Engineer: The target is an Lrp/AsnC family transcriptional regulator, or possibly one domain of it. The site mixes exposed hydrophobic side chains with charged groups and open backbone. How does a minibinder cover the greasy parts while satisfying the polar ones?

The target sequence: MPDAFVLFKTEPSHEHDVYIALDGHPEVAEVHALYGEFDLLIRITSTDSKTLSNLLMNTFRRINGVRETQTMIAVEGA

The starting binder: SLVEEARRELERYVRLLEARLARARARGEDPGLIRELELAVWKHQSFISVLEAAEGSVGRVFSPEQILRQARLHRDGAREDVRRLVQ

Computed backbone of the complex, before any changes:
């Protein structure tokens, strides 16, 4: 099962609040702060594409302070 | 390496922020200042932990050039946090 990585752009001053919401979610293995266009990076493990799509659409993008997400899938062995 | 140089500088700034946070807590200083220090330490320490893993999560999705850029931005951001919150 390849890991999914999701980049988050947050509203100004909401970076930590979004971090708290993400860190409390059981499918989120890691949360990291970034500089530049995106503010946070998360790793999601042990999921299929349907579950990932549901988390993005129904949970992550609805977190107060989230402006944008961009998903990347890590390819096994590459 | 350039990433290691940026990481060492970042670690130095984070230690200054941590020391200031410890003093602010011990003195019972303004809760808003304490919160700002906590957020600054959290932001940069999270990134240092990833770099220490050599093959951490960031390295799985970012190129060496992107990692260097992030390291330098964190260092520069931490330097600004020290200037604003410590000095």
């Amino acid at each position: 099962m390849p890991d999914a990585f999701v980049l988050f752009k947050t509203e100004p001053s909401h970076e930590h609040d979004v971090y708290i919401a993400l860190d409390g979610h059981p499918e989120v293995a890691e949360v990291h702060a970034l500089y530049g266009e995106f503010d946070l990076l998360i790793r999601i493990t042990s999921t299929d594409s349907k579950t990932l799509s549901n988390l993005l659409m129904n949970t992550f993008r609805r977190i107060n302070g989230v402006r944008e997400t961009q998903t990347m899938i890590a390819v096994e062995g590459a | 390496s350039l990433v290691e140089e940026a990481r060492r500088e970042l670690e130095r700034y984070v230690r200054l922020l941590e020391a200031r946070l410890a003093r602010a807590r011990a003195r019972g200083e303004d809760p808003g200042l304490i919160r700002e220090l906590e957020l600054a330490v959290w932001k940069h320490q999270s990134f240092i932990s990833v770099l220490e893993a050599a093959e951490g999560s960031v390295g799985r999705v970012f190129s060496p050039e992107q990692i260097l850029r992030q390291a330098r931005l964190h260092r520069d951001g931490a330097r600004e946090d020290v200037r604003r919150l410590v000095q």

Analyst: The structures and effects here come from a structural model, so they are plausible predictions that no measurement has verified. At the start, binder helix 2 lies against the target's E15, H16, Y19 and H32. Helix 3 meets target F5 and M72, the following loop covers L34 and L41, and helix 4 meets Y35.

Engineer: What does A to E at position 78 do?

Analyst: The variant ranks about the same and is not kept. In helix 4, alanine only grazes target Y35, while glutamate rests against it. Binder S46, F47 and S49 gain contacts, but binder H74 loses its hydrogen bond to the target's A33 backbone, so the changes may cancel.

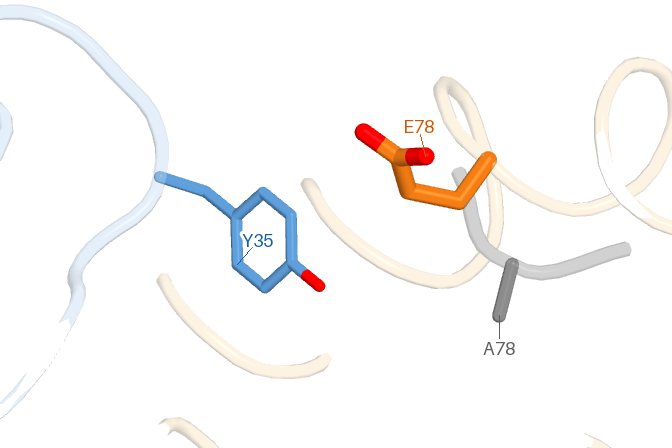
A to E at position 78 near target Y35, with the old binder laid onto the new pose, the old side chain gray, the new one orange and target residues blue. Each close-up shows one of several predicted models, with close polar atoms joined by dashes; the text goes by what most predictions agree on, which may be fewer bonds.

Engineer: And R to Q at position 60, in helix 3?

Analyst: The ranking is unchanged, so arginine stays. Glutamine settles against target A74, which arginine only brushes, with no evident benefit.

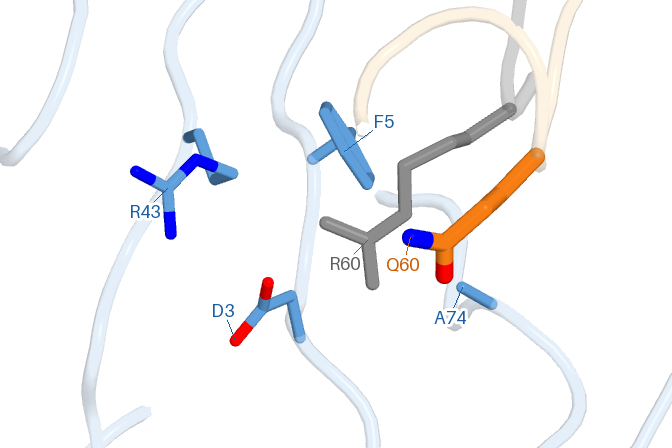
R to Q at position 60, with target D3, F5, R43 and A74.

Engineer: What about V to F at position 50?

Analyst: This edit is expected to enhance affinity, and the variant becomes the current lead. From helix 2, valine contacts only target H32. Phenylalanine keeps that contact, adds a backbone hydrogen bond to H32, and reaches target L34 and L41. The larger ring probably shields those leucines from water.

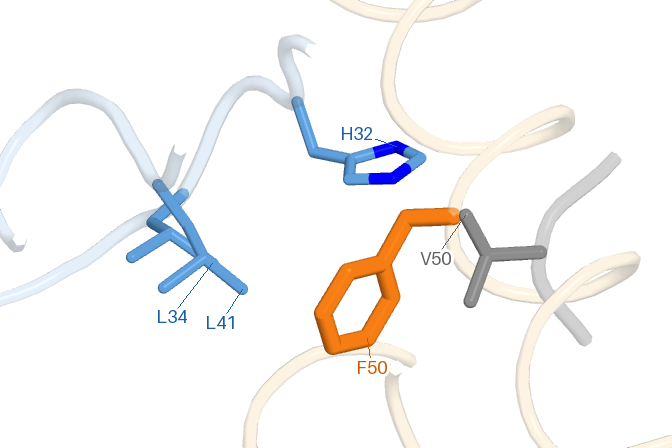
V to F at position 50, with target H32, L34 and L41.

Engineer: How does R to K at position 60 compare?

Analyst: It ranks level with the current lead and is set aside. In that lead, R60 forms a salt bridge with target D3 but sits near the target's positive R43. Lysine lies against target A74 instead, perhaps giving up an attraction and a repulsion together.

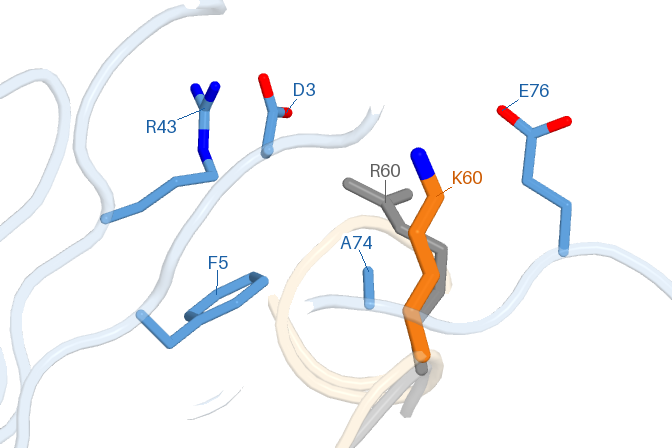
R to K at position 60, with target D3, F5, R43 and A74.

Engineer: What happens with F to E at position 62, in the loop?

Analyst: The variant is far less likely to bind, by the model, and is dropped. Phenylalanine covers target L34 and L41, whereas with glutamate the binder has no reliable predicted placement. Burying a charge against leucines is probably too costly.

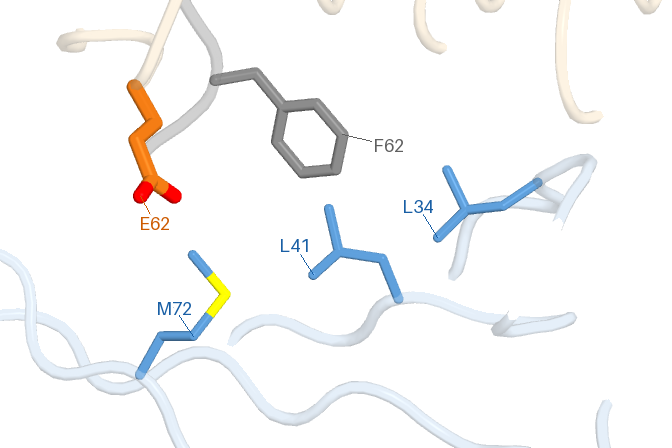
F to E at position 62, with the variant laid onto the earlier design's pose beside target L34, L41 and M72.

Engineer: And H to M at position 74?

Analyst: It ranks higher and takes over as the current lead. Histidine, in helix 4, touches target A33 and Y35, while methionine reaches L34. Binder S46 and F47 gain contact with A33, and F47 also with L34, though binder K43 leaves Y35. A flexible nonpolar chain may suit the leucine and help helix 2 settle.

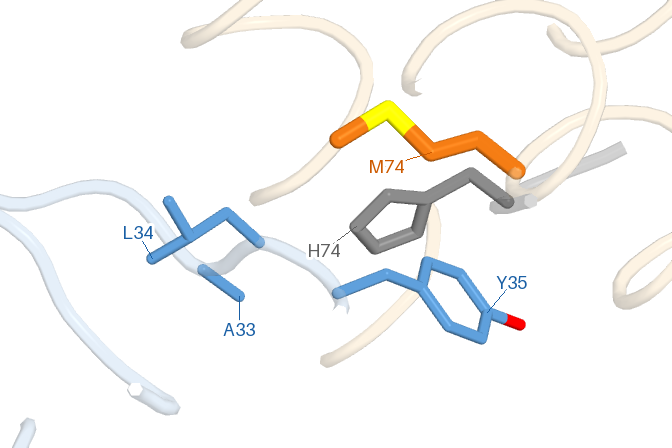
H to M at position 74, with target A33, L34 and Y35.

Engineer: What does F to H at position 47 bring?

Analyst: By the model, this variant is more likely to bind, so it is now the current lead. The helix 2 histidine keeps phenylalanine's contacts with target A33 and Y35 and gives up L34. That loss does not explain the gain, though a smaller, polar ring might sit more comfortably near the target's backbone.

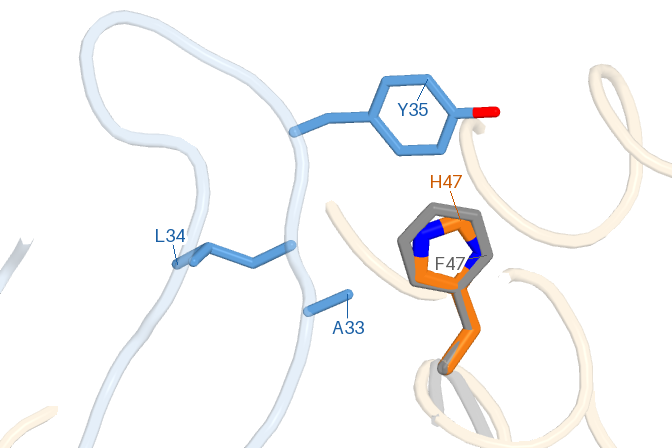
F to H at position 47, with target A33, L34 and Y35.

Engineer: What about F to Y at position 50?

Analyst: Predicted affinity is about the same, and phenylalanine stays. Tyrosine preserves the backbone hydrogen bond to target H32 and the contacts with H32, L34 and L41, while binder F62 loses L34. The hydroxyl seems to add nothing.

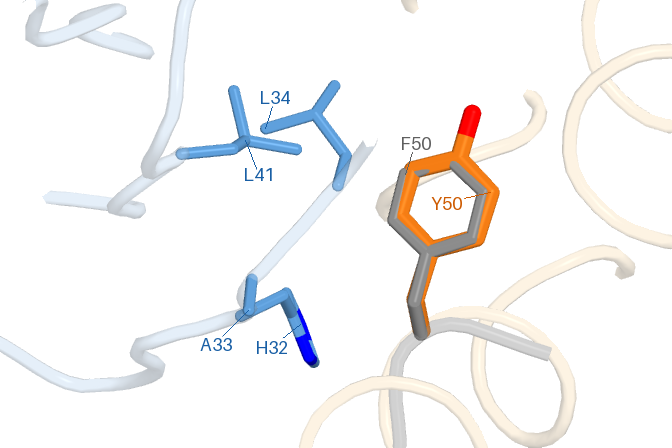
F to Y at position 50, with target H32, A33, L34 and L41.

Engineer: And F to Y at position 62?

Analyst: The ranking holds steady, and the edit is not carried forward. Tyrosine retains target L34 but loses L41. Taken with glutamate, this suggests that the position accepts a polar group on an aromatic ring far better than a charged side chain.

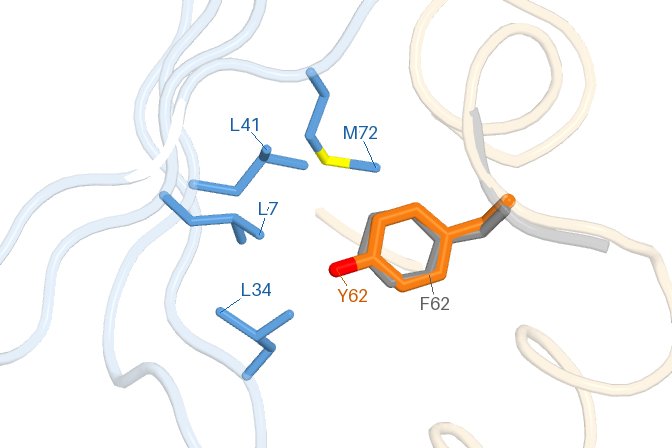
F to Y at position 62, with target L7, L34, L41 and M72.

Engineer: How does W to F at position 42 fare?

Analyst: It is expected to reduce affinity, so tryptophan remains. From helix 2, tryptophan spans target E15, H16 and Y19, while phenylalanine misses E15. Binder S46 shifts from target A33 to Y19, and binder F50 loses L41. The broader ring may both cover the target's helix and hold its neighbours in position.

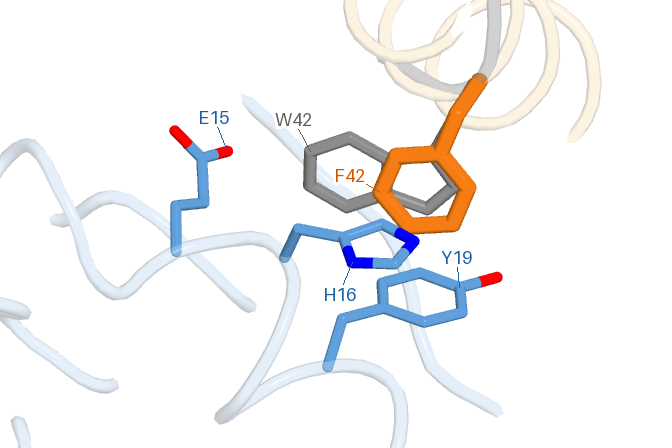
W to F at position 42, with target E15, H16 and Y19.

Engineer: What about R to L at position 60?

Analyst: It ranks alongside the current lead, which stays. Leucine trades the salt bridge with target D3 for nonpolar contact with F5 and A74, apparently an even exchange.

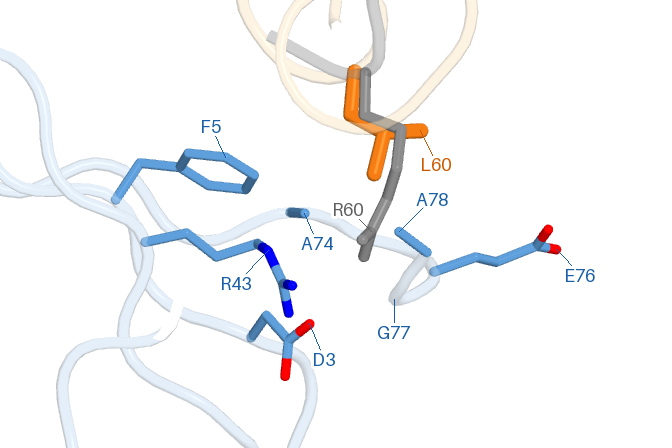
R to L at position 60, with target D3, F5, R43 and A74.

Engineer: And R to D at position 60?

Analyst: That variant ranks lower and is discarded. Aspartate loses the bridge to target D3 and only skims target A74 and V75. Lysine and leucine give up that bridge without penalty, so the likelier causes are a negative charge near D3 or too little replacement contact.

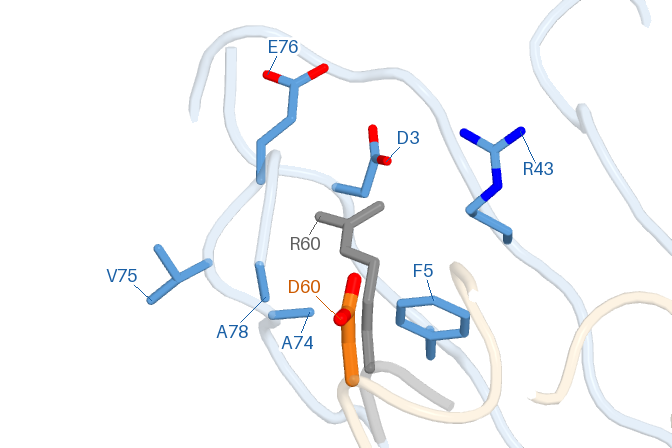
R to D at position 60, with target D3, R43, A74 and V75.

Engineer: What does H to Q at position 47 do?

Analyst: The model finds it about as likely to bind, and histidine is retained. Glutamine keeps target A33 but loses Y35. Binder M74 also leaves Y35, and F62 leaves L34. A ring therefore seems unnecessary here, and polarity may be the useful shared feature.

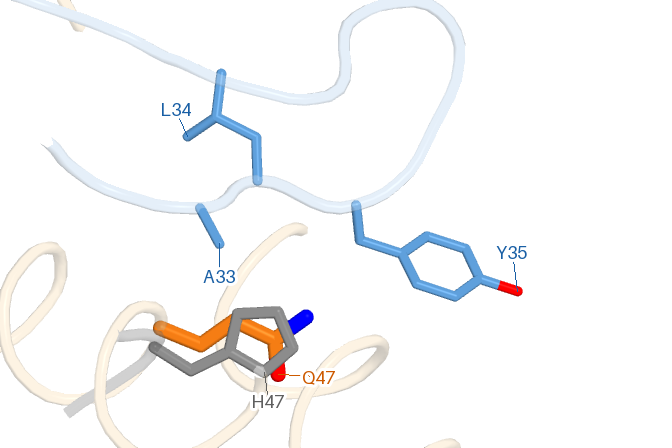
H to Q at position 47, with target A33, L34 and Y35.

Engineer: How about V to M at position 61, in helix 3?

Analyst: No real change in affinity is expected, so valine stays. Both touch target F5 and M72. Methionine also reaches target A74, while binder Q70 loses L34. The shorter chain appears sufficient.

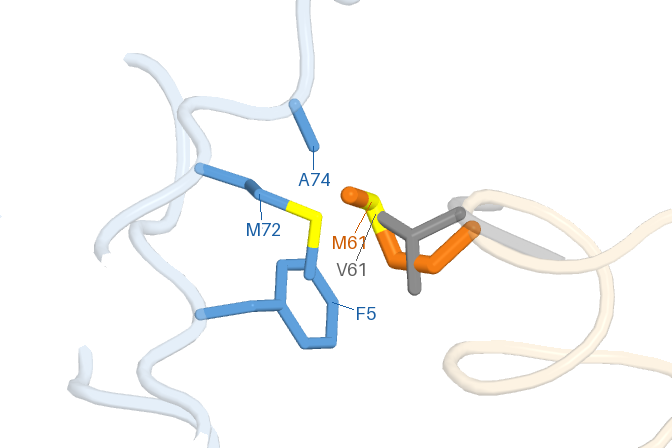
V to M at position 61, with target F5, M72 and A74.

Engineer: And G to R at position 77, in helix 4?

Analyst: It ranks much the same and is not adopted. Glycine hardly reaches target Y35, whereas arginine lies against it, as binder K43 now does too. However, binder F50 and F62 lose target L41, and Q70 loses L34. Contact with the tyrosine may come at the leucines' expense.

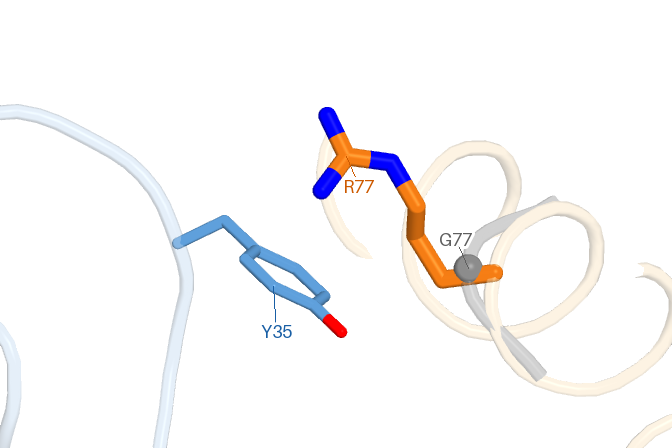
G to R at position 77, with target Y35.

Engineer: What about K to P at position 43?

Analyst: The variant ranks lower, so lysine is kept. Its salt bridge with target E15 disappears, and proline only brushes A33. Binder L39 loses target H16, and F62 loses L34. Proline also tends to distort a helix, so the cause could be the missing charge, a disturbed helix 2, or both.

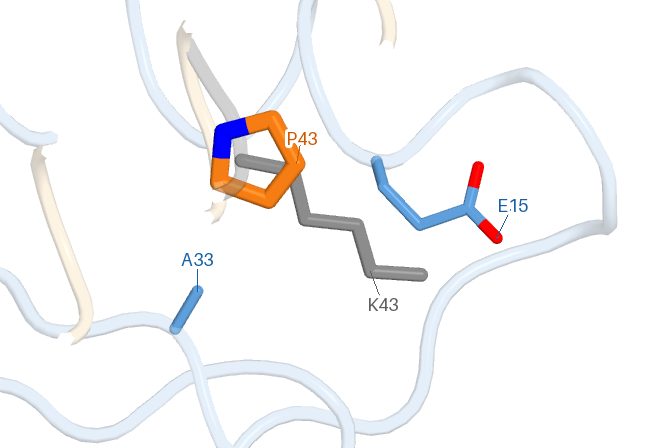
K to P at position 43, with target E15 and A33.

Engineer: Which design comes out best overall?

Analyst: The one carrying V to F at position 50, H to M at position 74 and F to H at position 47. It ranks far higher than the start, and its interface is predicted with confidence.

Its sequence: SLVEEARRELERYVRLLEARLARARARGEDPGLIRELELAVWKHQSHISFLEAAEGSVGRVFSPEQILRQARLMRDGAREDVRRLVQ

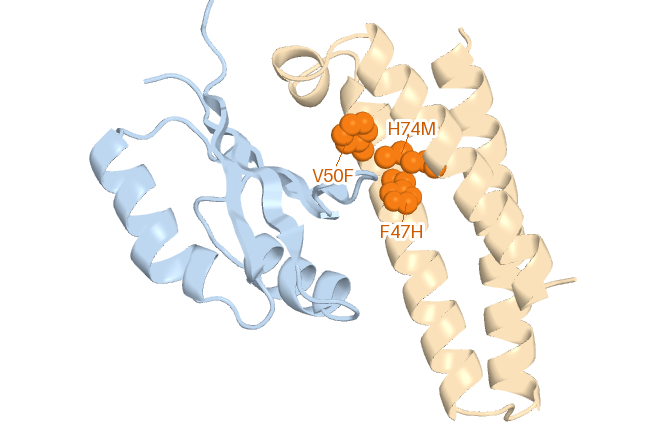
The whole final complex, with the target pale blue, the binder pale orange and the side chains that differ from the start as orange spheres.

Engineer: So what does this target want from a binder?

Analyst: The predictions favor nonpolar cover for target L34 and L41, with aromatic rings at binder positions 50 and 62 and methionine at 74 beside L34. They favor tryptophan at 42 across the target's helix, lysine at 43 facing E15, and histidine or glutamine at 47 by A33. Valine or methionine at 61 serves target F5 and M72. Binder S46, S49, S57 and Q70 supply hydrogen bonds, though no variant tests them.

Position 60 tolerates positive, polar or nonpolar side chains, and extra contact with target Y35 from 77 or 78 brings no predicted gain. The predictions argue against a smaller ring at 42, proline at 43, aspartate at 60 and, most strongly, glutamate at 62.